# Shaping a helical minibinder against a LAGLIDADG homing endonuclease domain

The surface this binder covers is a set of beta strands, flanked by loops and helices, where hydrophobic side chains lie among lysines and arginines. It belongs to a homing endonuclease LAGLIDADG domain-containing protein from Bacillota, and the binder is a helical miniprotein of 66 residues.

Target sequence: MTNEQKAYIAGIIDGEGSIMLLRFHNNQFPSPCISISSTTIELLEWIKSVTKVGTIKRKKNYNTEKHTDSFTYTIKYNDAINLLIQIEPYLVIKNKKTRARLIIEKYKSLTPRNGKYSNEMLKAKEEFYKEFISIK

Starting binder: QEDEDEEMSESRIQRLYERVMREMRRLGIYDRKVIYRRILRRYGPRLADRIQEIVEIVLDEQEEQQ

All structures here are predicted, and every outcome comes from a computed assessment of the interface rather than a measurement. Each variant adds a mutation to the best design so far, called the reference, which at first is the starting binder.

## 1. E to Y at position 61

Q: E61, in the binder's fourth helix, lies against target F24, forms a salt bridge with K76 and hydrogen bonds to Y77. Is tyrosine here likely to strengthen binding?

A: No, it is probably neutral, and the reference stays. Tyrosine keeps those neighbours and trades the salt bridge for a hydrogen bond to target H25, which may be an even exchange.

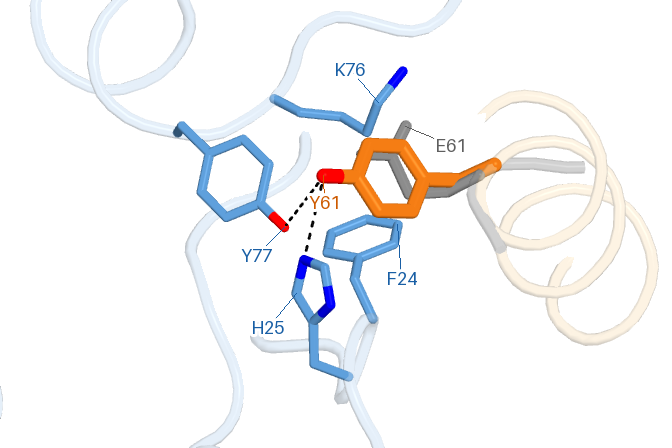
E to Y at position 61, with the old side chain gray, the new one orange and target F24, H25, K76 and Y77 blue. Throughout, dashed lines are the polar contacts of just the one model drawn; only those that persist from model to model count as bonds in the text.

## 2. I to V at position 54

Q: Binder I54, in the fourth helix, rests against target strand residues M20 and L22. How does a valine variant compare with the reference in predicted affinity?

A: It is predicted to outperform the reference and takes its place. Valine touches only L22, but binder Q14 now reaches target M20, and binder Y17 meets target L22 and the R23 backbone, although binder S11 loses hydrogen bonds. The smaller side chain may let the neighbouring helix settle against the strands.

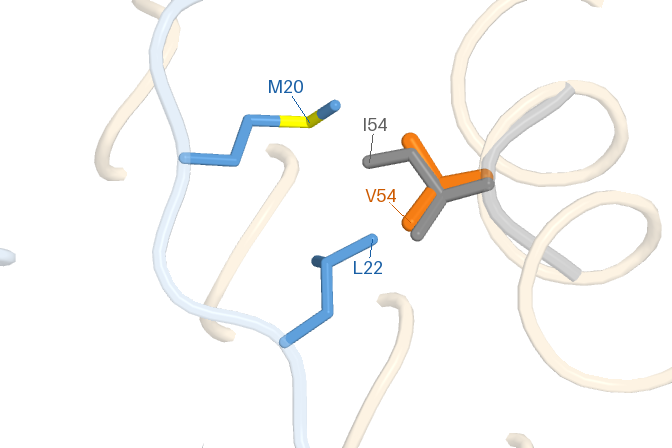
I to V at position 54, with target M20 and L22.

## 3. D to E at position 60

Q: Binder D60, in the fourth helix, touches target K57. Does glutamate make the modelled binder stickier?

A: No, it is predicted to be about equally sticky, so D60 stays. The longer acid forms a salt bridge with K57 while binder E64 loses its own, suggesting that the lysine simply changes partners.

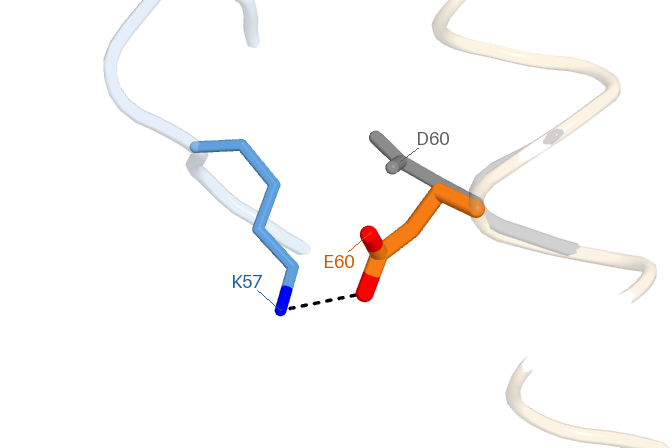
D to E at position 60, with target K57.

## 4. Q to M at position 14

Q: Binder Q14, in the second helix, touches target M20 and hydrogen bonds to the L21 backbone. Should a methionine variant be considered a downgrade?

A: No, it is a predicted upgrade and becomes the reference, carrying V54 with it. Methionine nestles among target M20, L21, F132 and I133, and burying a flexible, nonpolar chain there probably outweighs the lost hydrogen bond. Binder E10 also gains contacts with target I19, M20 and R99, while binder E18 loses its bond to target Y129.

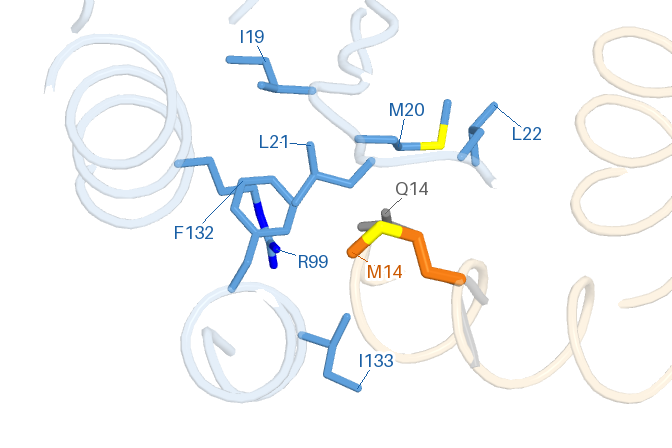
Q to M at position 14, with target residues including M20, L21, F132 and I133.

## 5. R to H at position 32

Q: Binder R32, in the third helix, only grazes target Y62. Is histidine likely to strengthen binding?

A: No, it is probably neutral, and R32 stays. Histidine merely brushes target K60 and Y62, and some fourth-helix contacts with target Y62 and T72 lapse. The position seems too peripheral to matter much.

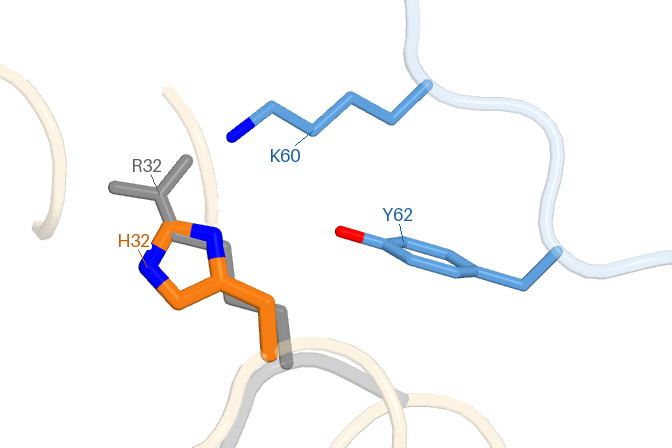
R to H at position 32, with target K60 and Y62.

## 6. R to H at position 25

Q: Binder R25, in the second helix, leans on target loop residue N26 and hydrogen bonds to it. Where does a histidine variant stand in predicted affinity?

A: It closely matches the reference in the prediction and is not kept. Histidine loses the bond and hardly reaches N26, which suggests that this contact contributes little.

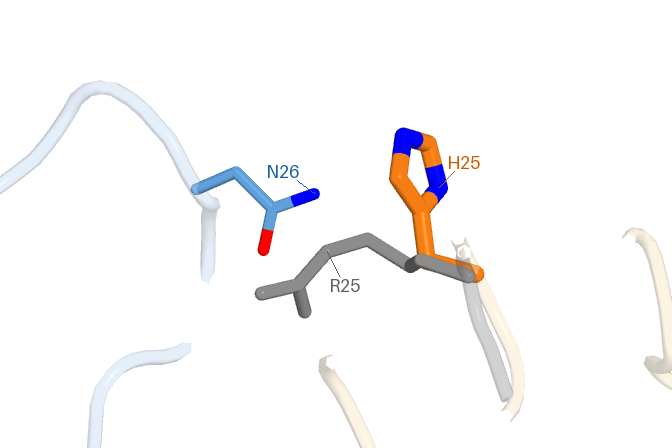
R to H at position 25, with target N26.

## 7. E to W at position 10

Q: Binder E10, in the second helix, forms salt bridges with target K96 and R99, hydrogen bonds to the I19 backbone and touches S18 and M20. Is tryptophan expected to make the binder stickier?

A: No, it is predicted to be far less sticky, so E10 stays. Tryptophan still touches S18, M20 and R99, but the salt bridges and backbone bond vanish. Binder S11 also loses its hydrogen bonds to target R99, I133 and I135, and new contacts elsewhere with target K136 and L22 do not compensate. This positively charged site probably needs a carboxylate, which a bulky neutral ring cannot imitate.

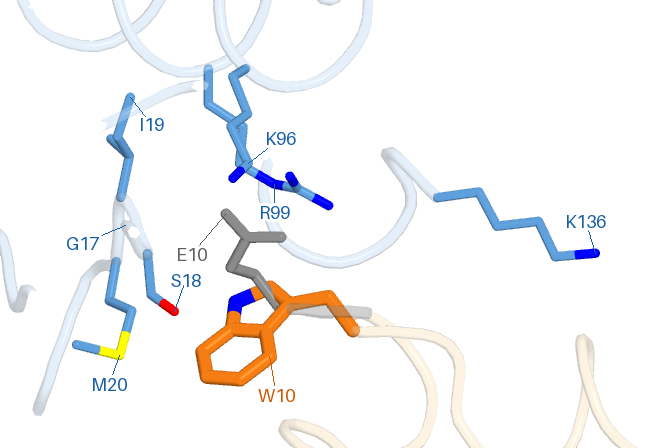
E to W at position 10, with target residues including S18, I19, M20, K96 and R99.

## 8. K to Y at position 33

Q: Binder K33, in the third helix, lies against target Y62. Is a tyrosine variant a downgrade?

A: No, the prediction is essentially a lateral move, and K33 stays. Tyrosine meets the same target ring, which apparently accepts either an aromatic partner or lysine's hydrocarbon stem.

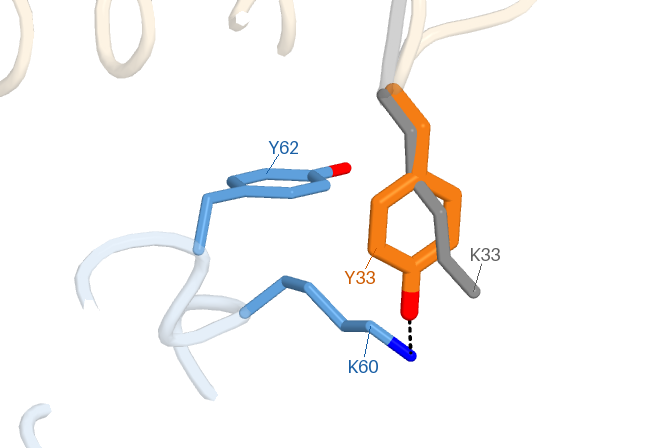
K to Y at position 33, with target K60 and Y62.

## 9. D to N at position 49

Q: Binder D49, in the fourth helix, forms a salt bridge with target K66. Is asparagine likely to strengthen binding?

A: No, it is probably neutral, and D49 stays. The uncharged amide finds no lasting partner, and binder D60 loses its bridge to target K57. Such charge pairs may be worth little where water competes for them.

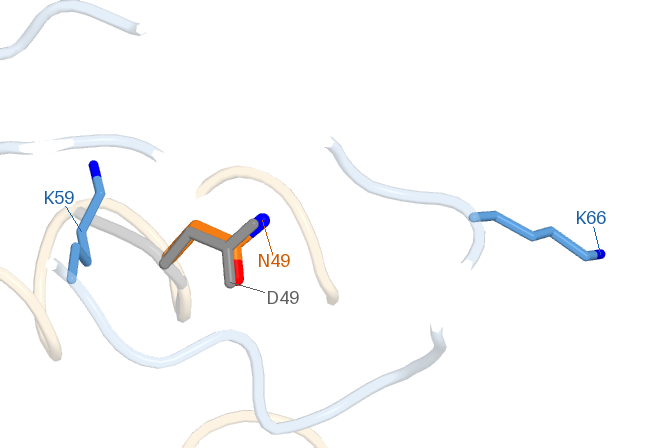
D to N at position 49, with target K59 and K66.

## 10. R to E at position 25

Q: Binder R25 hydrogen bonds to target N26, and glutamate would reverse its charge. How does that variant compare in computed affinity?

A: It is predicted to sit level with the reference, which stays. Glutamate also bonds to N26, whose amide can both donate and accept. Together with the histidine result, this suggests a tolerant position.

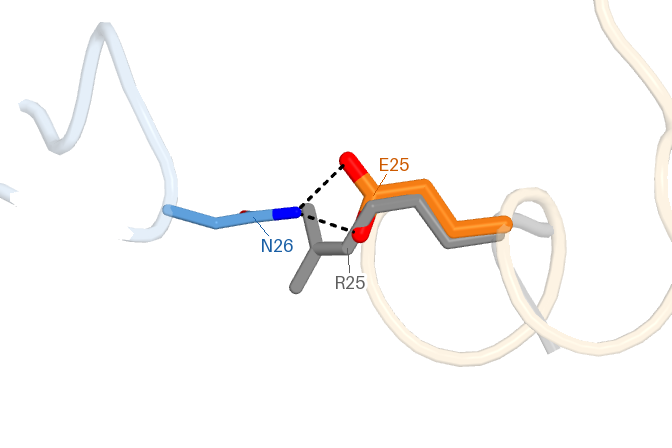
R to E at position 25, with target N26.

## 11. E to D at position 61

Q: Binder E61 sits among target F24, K76 and Y77. Does the shorter aspartate make the modelled binder stickier?

A: No, it is expected to be about as sticky, and E61 stays. Aspartate preserves the K76 salt bridge and Y77 hydrogen bond and adds a bond to target H25. The site seems to accommodate polar side chains of quite different sizes.

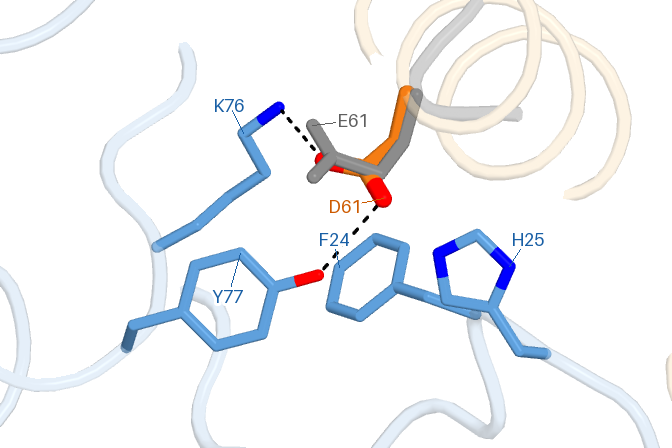
E to D at position 61, with target F24, H25, K76 and Y77.

## 12. E to N at position 53

Q: Binder E53, in the fourth helix, hydrogen bonds to target S37 and T72 and pairs with the charge of K59. Should asparagine count as a downgrade?

A: No, it is a predicted sideways step, and E53 stays. Asparagine keeps the T72 bond and still touches K59, but gives up the salt bridge and the S37 bond. A new hydrogen bond from binder Q65 to target H25 may offset part of the loss.

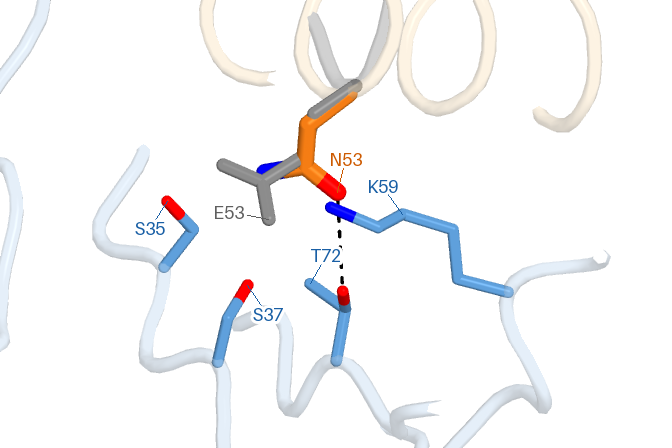
E to N at position 53, with target S35, S37, K59 and T72.

## 13. Q to H at position 65

Q: Binder Q65, at the end of the fourth helix, rests on target H25. Is histidine likely to strengthen binding?

A: No, this mutation is probably neutral and is not kept. The new ring only skims target H25, and a contact so near the binder's terminus may count for little.

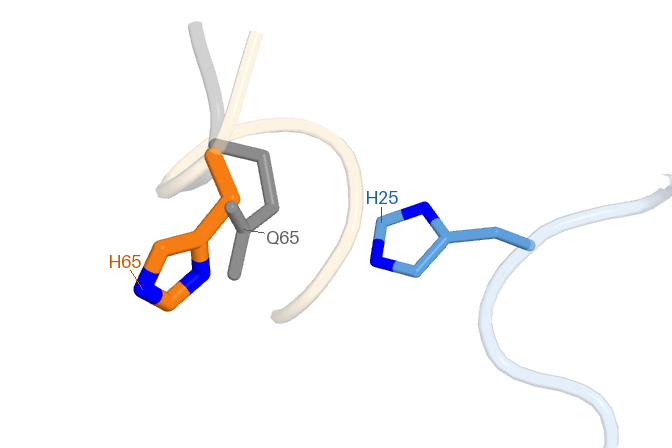
Q to H at position 65, with target H25.

## 14. Y to L at position 36

Q: Binder Y36, in the third helix, presses against target Y62. How does a leucine variant fare in predicted affinity?

A: It comes out close to the reference in the prediction, and Y36 stays. Leucine still meets Y62, so an aromatic ring seems unnecessary. Binder Q52 shifts from target Y62 to the K60 backbone, and binder E53 and E56 lose hydrogen bonds, at no evident net cost.

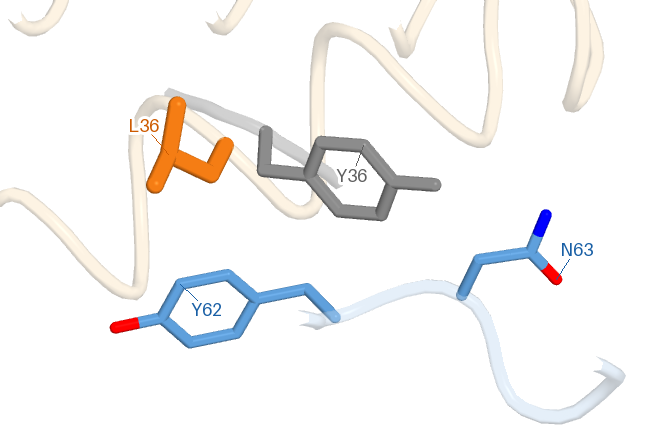
Y to L at position 36, with target Y62 and N63.

## 15. V to W at position 54

Q: In the current reference, binder V54 touches both target M20 and L22. Is tryptophan expected to make the binder stickier?

A: No, it is predicted to be much less sticky, and V54 stays. Tryptophan contacts target S18 and M20 but leaves L22. Despite some new contacts, binder E10 loses target M20 and the I19 backbone, and binder R25 comes near the like charge of target R23. The bulk probably pushes the helices out of position, consistent with valine's advantage over isoleucine.

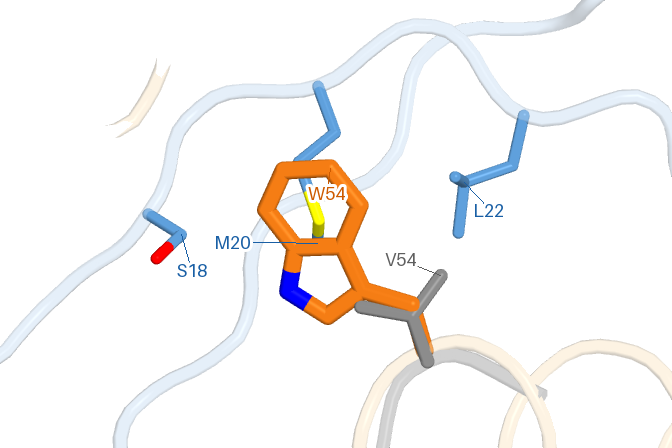
V to W at position 54, with target S18, M20 and L22.

## 16. D to W at position 49

Q: Binder D49 pairs with target loop residue K66. Is a tryptophan variant a downgrade?

A: No, it is computed to be a lateral move, and D49 stays. Tryptophan lies along target K59, K60 and N61, and its backbone hydrogen bonds to K59. The salt bridge goes, and binder Q52 and E56 lose their packing against target Y62, so gains and losses may cancel.

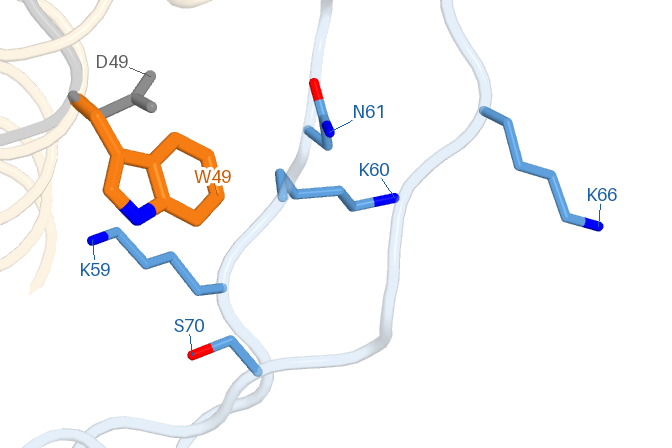
D to W at position 49, with target K59, K60, N61, K66 and S70.

## 17. R to V at position 15

Q: Binder R15, in the second helix, touches target I133 and hydrogen bonds to its backbone. Is valine likely to strengthen binding?

A: No, it is probably neutral, and R15 stays. Valine loses the bond but remains against I133, suggesting that nonpolar contact is enough here.

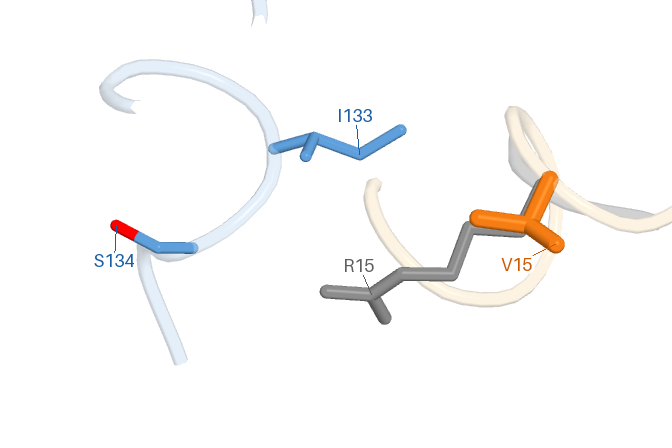
R to V at position 15, with target I133 and S134.

## What this target wants from a binder

The best design carries I to V at position 54 and Q to M at position 14. It is predicted to be far better than the starting binder, and its interface is modelled with confidence.

Final binder: QEDEDEEMSESRIMRLYERVMREMRRLGIYDRKVIYRRILRRYGPRLADRIQEVVEIVLDEQEEQQ

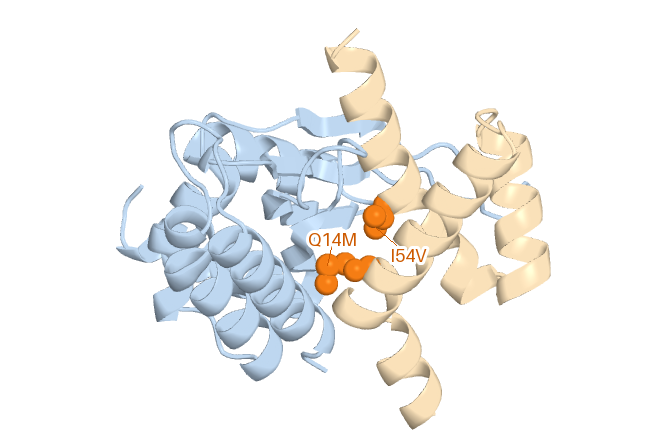
The whole final complex, with the target pale blue, the binder pale orange and the changed side chains, M14 and V54, as orange spheres.

The predictions favor a binder whose second and fourth helices fit closely around target M20 and its neighbours. Away from that centre they are permissive: the mutations tried at binder positions 15, 25, 32, 33, 36, 49, 53, 60, 61 and 65 change little, even when a hydrogen bond or salt bridge comes or goes.

Binder positions 10, 14 and 54 appear to carry the interface. The predictions favor an acid at 10 to meet target K96, R99 and the I19 backbone, a flexible hydrophobic side chain at 14 to lie among target M20, L21, F132 and I133, and a small hydrophobic one at 54 against target M20 and L22. They argue against replacing the acid at 10 with a large neutral ring, and against crowding position 54 with bulk.